Side chain by side chain: a nanobody against a BolA-like protein

The target was a BolA-like protein from the Chlamydomonadales, an order of green algae. The site on it spanned a helical surface, a strand and the loop leading into that strand.

Target sequence: MAEASGPISNAIKTKLTEALQPTSMRLVNQSSAHSGHFGHDGSAASDSGETHFKLEVVSTRFDKMPMIKRHQLIYSLLDEEIKAGVHALTMSTKTPTEAAR

Starting binder, a 126-residue nanobody: AVQLQASGGGFVQPGGSLRLSCAASGFTFDDYSMGWFRQAPGKEREFVSAIHYFIGRTYYADSVKGRFTISRDNSKNTVYLQMNSLRAEDTATYYCARLDRYILGGGELTADYAVWGQGTQVTVSS

Predicted complex (target, then binder):
């Protein structure tokens, strides 16, 4: 599956790499599966076709962190991208130990 | 026990308004996104609206956009659905539900929800 590319995608990757120092990360743009009905809403994310993402991230920074707190951390880190019109984000957030299972 | 209690349904003329309430108990309400679904006789339950627990973003089925507004009051453990400009095709039993997935975006599928309220009847008729 091809990695997401574009201005919103690059910003997401940069911010998460800096904050989480992940051992692996995969970001997939799923906006084409939801296109047409959500048209342009005037946001930067809509303009670049970057409104729906699936994120997989593995980081030791999630150690001892409950799942809900991992997701809240990511929402906070990506505040600008969410405000820029990222409409949907599904996430897999694991420690390396969890990912090796 | 985890419970969701929907109320506020009733009979209303086309063009009228109703506000549905869904009171939650038995869990940390603030940690869960909530949704509204509806089911007309002989039809499958369909998505109406959802509200994200952390970001607060709202989502609507195309058929209700501009007419319905979802909101929540965490101090009252309650989610609301304000329904304006009601039409005959809005006639259904309305259910509130708790989303048991940690996603941003619609939980538009019934399978995404594990906890359901009883439902409240909305009837729109001349």

Nothing was measured in a lab: both the structures and the effect of each mutation were computed. Each mutant was made from, and compared with, the best design so far, called the reference. Numbering runs sequentially along each chain and follows no antibody scheme.

On the target, I68, H71, Q72, Y75 and I82 lay in helices, V86 and H87 in the loop, and A88, L89 and T90 in the strand. The nanobody faced them with its three binding loops, CDR1, CDR2 and CDR3.

Let's start with Y102D in CDR3. It was predicted to help binding greatly, and became the reference. The tyrosine had rested against the target's M67, I68 and H71, with a hydrogen bond from its backbone to H71. Aspartate gave up M67 and I68 but touched and hydrogen-bonded to both H71 and Y75. A short hydrogen-bond acceptor probably suited those two polar rings better than a bulky aromatic did.

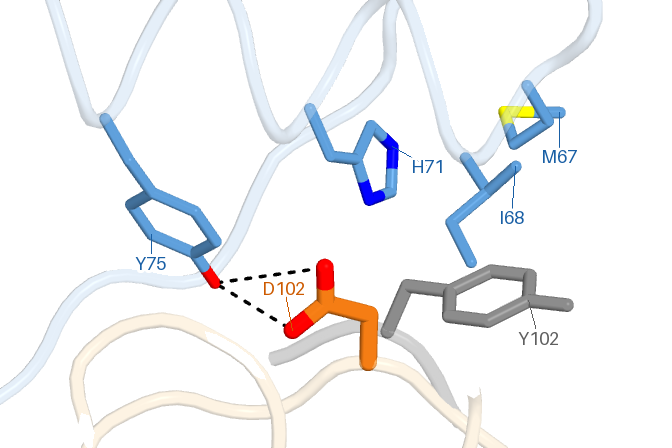
Y102D beside target M67, I68, H71 and Y75, with the old side chain gray, the new one orange and target residues blue. Here and below, any dashes link polar atoms that lie close in one sampled model; the text counts only contacts that most of the models share.

Once F54V was introduced in CDR2, the nanobody became a far weaker predicted binder. Phenylalanine had lain against the target's Q72 and Y75, whereas the valine mutant could not be placed reliably. A small, branched side chain likely could not cover the helix as a flat ring did.

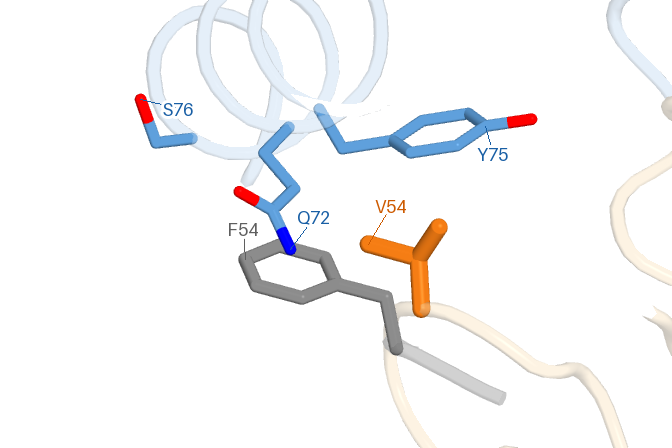
F54V with target Q72, Y75 and S76.

Relative to the reference, I103Y with G106P in CDR3 strengthened the modelled association, and both were carried forward. Isoleucine had only grazed the target's L89 and T90, while tyrosine settled onto T90. Proline met the target's H87, where glycine had made no lasting contact. Nearby, binder L104 gained a backbone hydrogen bond to target Y75, though it and D102 stopped packing against that ring. Better coverage of the strand or a stiffer loop could explain the gain, but neither mutation was tested alone.

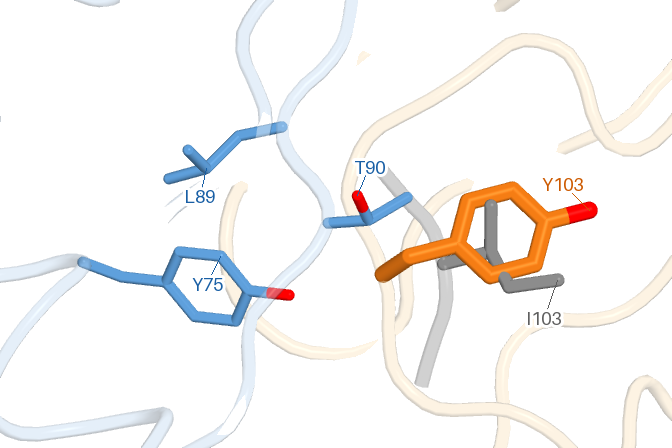
I103Y with target Y75, L89 and T90.

Taken on its own, Y53F in CDR2 appeared to disfavor binding strongly in the prediction. Both rings packed against the target's I68 and Q72, and binder D102 even regained its packing with Y75. The missing hydroxyl seemed to matter, but the contacts did not show why.

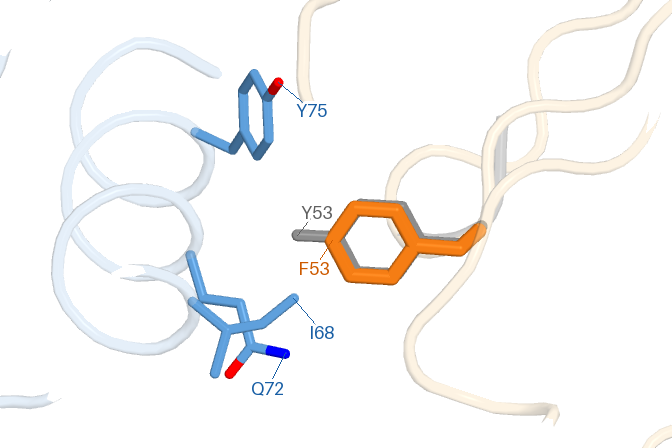
Y53F with target I68, Q72 and Y75.

F54I and P106G, within the binding loops, heavily disfavored predicted binding. They removed the ring lying on target Q72 and Y75 and the proline against H87, and no dependable arrangement of the complex emerged. This fit the earlier F54V result, although either mutation could have contributed.

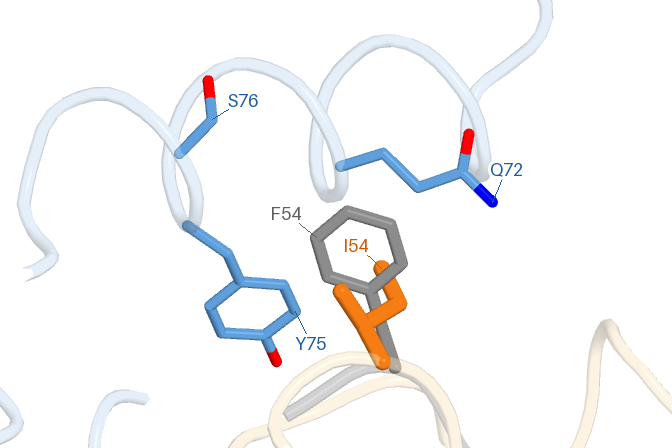
F54I with target Q72, Y75 and S76.

Now consider I55V and G56D in CDR2, with Y103F in CDR3. Together they were predicted to help binding, and this mutant became the reference. Valine kept isoleucine's contacts with target Y75 and I82, position 56 still had no consistent partner, and phenylalanine stayed on T90. Elsewhere, binder Y53 gained contact with target Y75, and binder L104 with A88. The loops may have settled more snugly, but no single mutation could be credited.

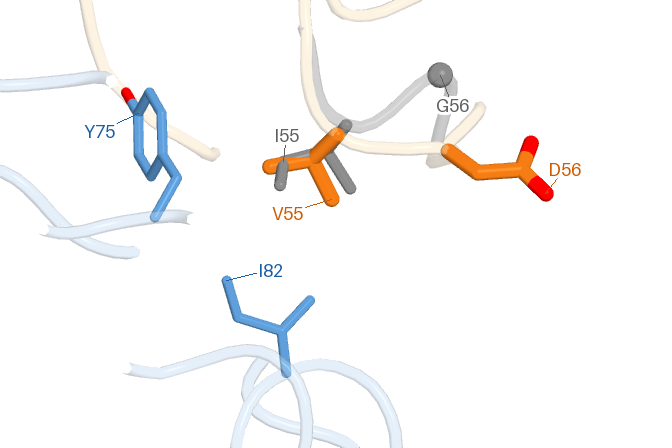
I55V and G56D with target Y75 and I82.

Once Y53P and L104I went in, the expected binding became far weaker. Y53 had covered the target's I68, Q72 and Y75. L104 had nestled among I82, H87, A88 and L89, its backbone hydrogen-bonded to Y75 and to the backbone of L89. The mutant had no convincing fit. Proline removes a ring and restricts the backbone, while isoleucine branches closer to the main chain than leucine, so either could have disturbed the interface.

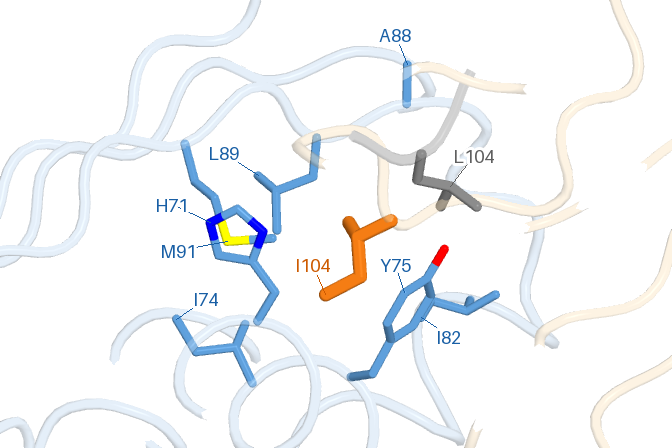
L104I with target H71, I74, Y75, I82, A88, L89 and M91.

Compared with the reference, D31S in CDR1 plus F54I sharply weakened the computed association. Aspartate had leaned on target I68, which serine hardly reached. Isoleucine still touched Q72 and Y75, as phenylalanine had. The cost may have come from the looser I68 contact, the lost ring, or both.

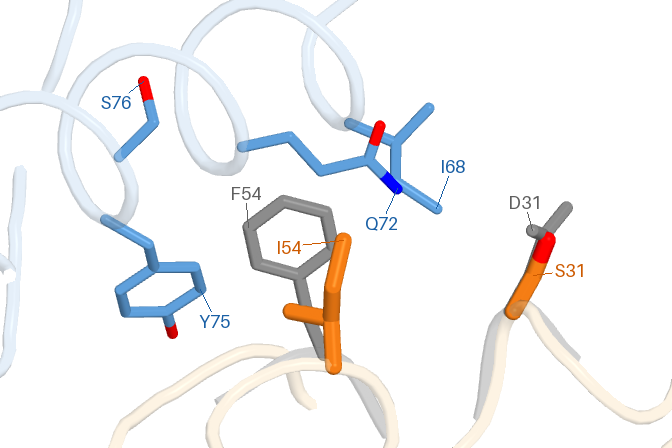
F54I and D31S with target I68, Q72, Y75 and S76.

By itself, R57Y in CDR2 was predicted to disfavor binding strongly. Arginine had hydrogen-bonded to the target's backbone at I82 and V86. Tyrosine bonded to the same residues and added packing against I82, V86 and H87, so the contacts alone did not explain the loss. Perhaps a flexible, positively charged side chain was a better partner for backbone carbonyls.

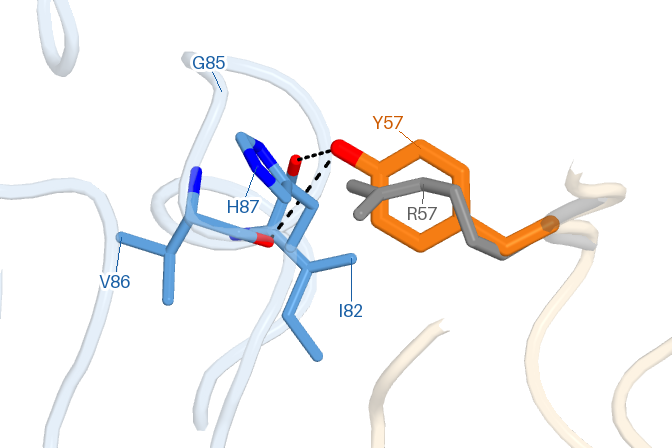
R57Y with target I82, G85, V86 and H87.

R57I, F103S and L104V in the binding region greatly disfavored modelled binding. Isoleucine could not supply arginine's hydrogen bonds to target I82 and V86, serine lacked the ring that had covered T90, and valine had less reach than the leucine between I82 and L89. The mutant's position on the target was uncertain, and the three effects could not be separated.

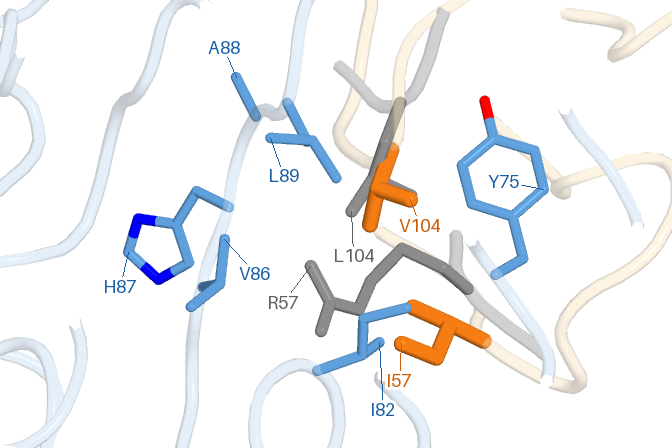
L104V and R57I with target Y75, I82, V86, H87, A88 and L89.

Let's talk about Y59S in CDR2. It was predicted to hurt binding. Tyrosine had both pressed against target H87 and hydrogen-bonded to its backbone, and serine, presumably too short, did neither. Binder H52 also lost its hydrogen bond to Y75, and L104 its contact with A88, suggesting that Y59 helped seat other parts of the interface.

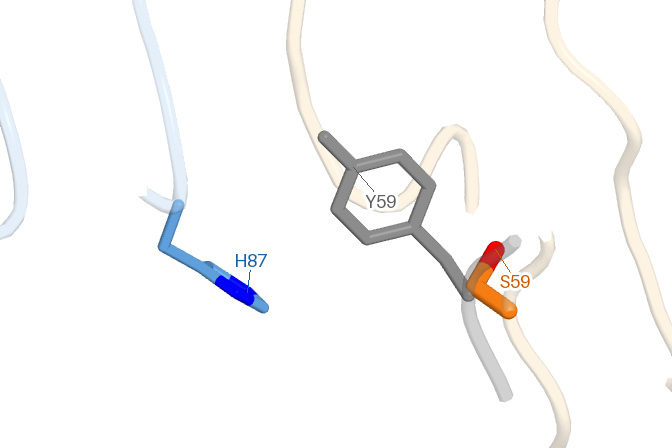
Y59S with target H87.

With F54L and R57W introduced, the nanobody became a much weaker binder in the prediction. No trustworthy complex was found. Leucine offered no flat ring for target Q72 and Y75, and tryptophan put neutral bulk where arginine had bonded to the backbone of I82 and V86. Both positions had already proved sensitive individually.

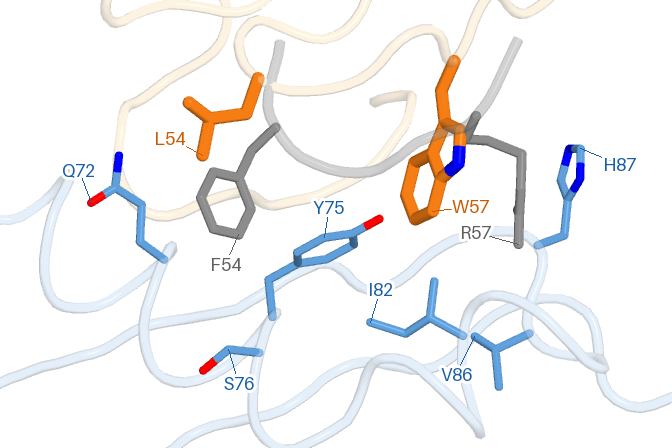
R57W and F54L with target Q72, Y75, S76, I82, V86 and H87.

Relative to the reference, Y53E, D102Y and P106G greatly weakened the predicted association. They replaced the ring on target I68, Q72 and Y75 with a charge, removed the aspartate bonded to H71 and Y75, and took out a proline that by then only brushed H87. The mutant could not be positioned with confidence. Undoing Y102D plausibly accounted for part of the loss.

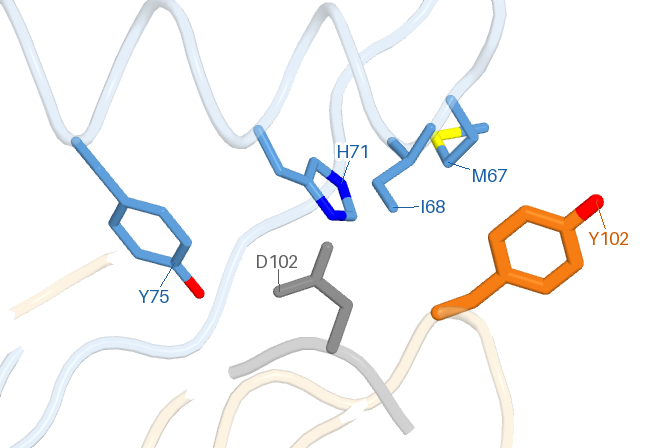
D102Y, with the mutant laid onto the earlier design's pose, beside target M67, I68, H71 and Y75.

Taken alone, L104F appeared to disfavor computed binding by a wide margin. Phenylalanine retained leucine's contacts with target I82, H87, A88 and L89, including the backbone pairing with L89, and binder P106 closed in on H87. However, position 104 now packed against Y75 and lost its backbone hydrogen bond to it. The larger side chain may have nudged the loop out of position.

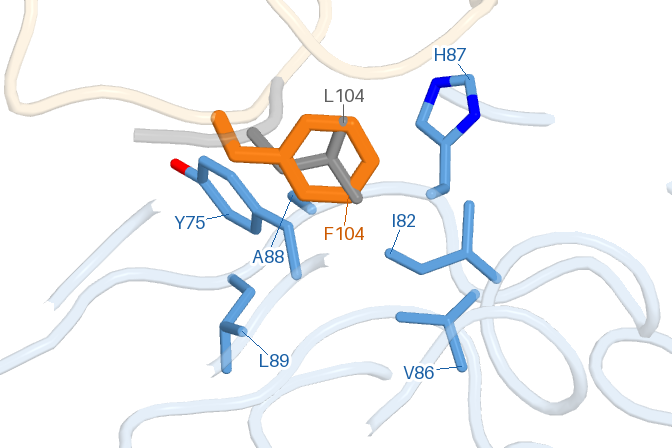
L104F with target Y75, I82, V86, H87, A88 and L89.

Y53W, D102N and L104I, spread over CDR2 and CDR3, strongly disfavored predicted binding. Each looked conservative, yet together they left no reliable placement. Tryptophan enlarged the ring facing target I68, Q72 and Y75, asparagine removed the charge beside H71, and isoleucine reshaped the side chain between I82 and L89. Exact shape or charge apparently mattered in at least one of these places.

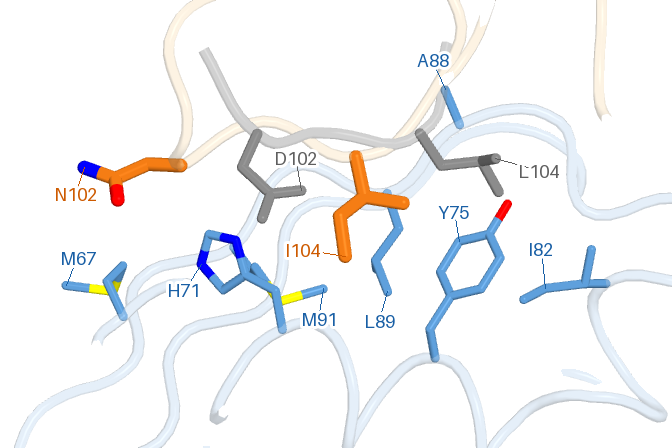
L104I and D102N with target M67, H71, Y75, I82, A88, L89 and M91.

Next came G105Y in CDR3. It was expected to hurt binding. Glycine had only skimmed target H87 and A88, while tyrosine packed against both, and binder D102 and L104 gained packing too. But hydrogen bonds were lost from binder Y59 to the H87 backbone and from the L104 backbone to Y75. Making room for the ring probably cost more than the added contact returned.

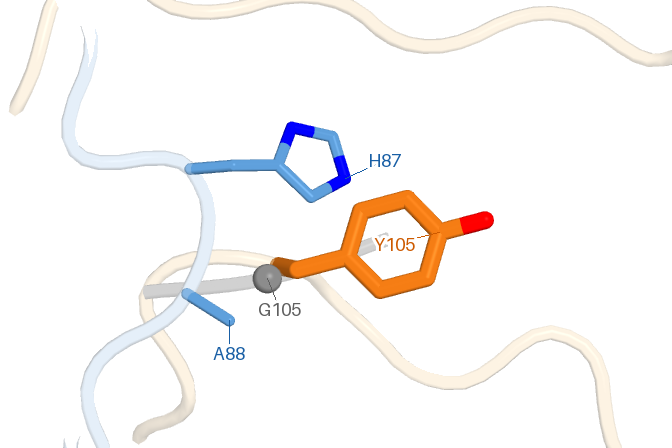
G105Y with target H87 and A88.

Once H52E was introduced in CDR2, the nanobody became a far weaker predicted binder. Histidine had both hydrogen-bonded to target Y75 and rested against it, whereas the mutant had no well-defined binding position. Glutamate can accept a hydrogen bond, so the missing ring or the new negative charge may have been the problem.

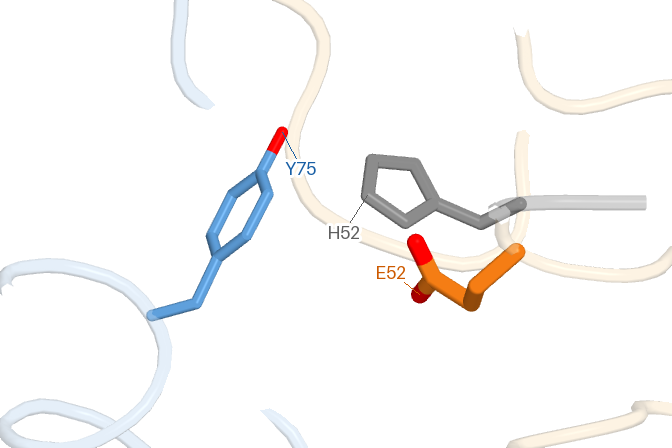
H52E with target Y75.

The best design overall was the reference established by I55V, G56D and Y103F. It differed from the start by I55V, G56D, Y102D, I103F and G106P, had a confidently modelled interface, and was predicted to bind far better.

Final sequence: AVQLQASGGGFVQPGGSLRLSCAASGFTFDDYSMGWFRQAPGKEREFVSAIHYFVDRTYYADSVKGRFTISRDNSKNTVYLQMNSLRAEDTATYYCARLDRDFLGPGELTADYAVWGQGTQVTVSS

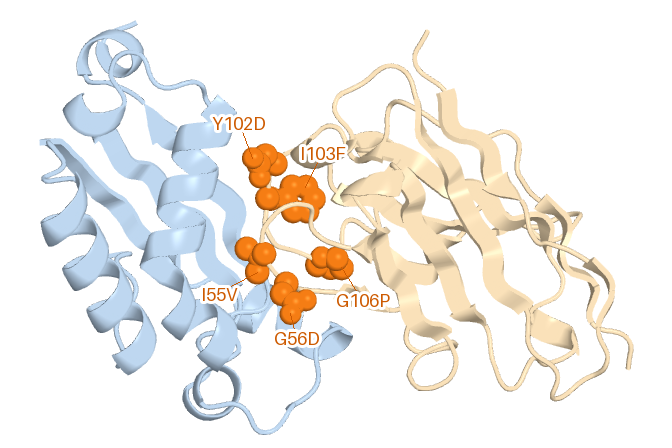
The whole final complex, with the target pale blue, the binder pale orange and side chains that differ from the start as orange spheres.

The predictions favored a binder that surrounded the target's Y75 and hydrogen-bonded to the backbone of the neighboring loop and strand. On the helical side, that meant binder H52 against Y75, aspartate at 102 bridging H71 and Y75, and the rings of Y53 and F54 over I68, Q72 and Y75. Along the loop and strand, it meant R57 reaching the backbone of I82 and V86, Y59 holding H87, and leucine at 104 fitting beside I82 while pairing with the L89 backbone. Binder D31, a small hydrophobic residue at 55, an aromatic at 103 and proline at 106 also featured in the favored design, though these were only varied alongside other mutations.

The predictions argued against stripping the rings from CDR2, dropping the Y53 hydroxyl, trading R57 for an aromatic, or adding bulk at 104 and 105. Several mutants touched more of the target and still fared worse, so extra packing seemed a poor substitute for well-placed hydrogen bonds and side chains of suitable size and charge.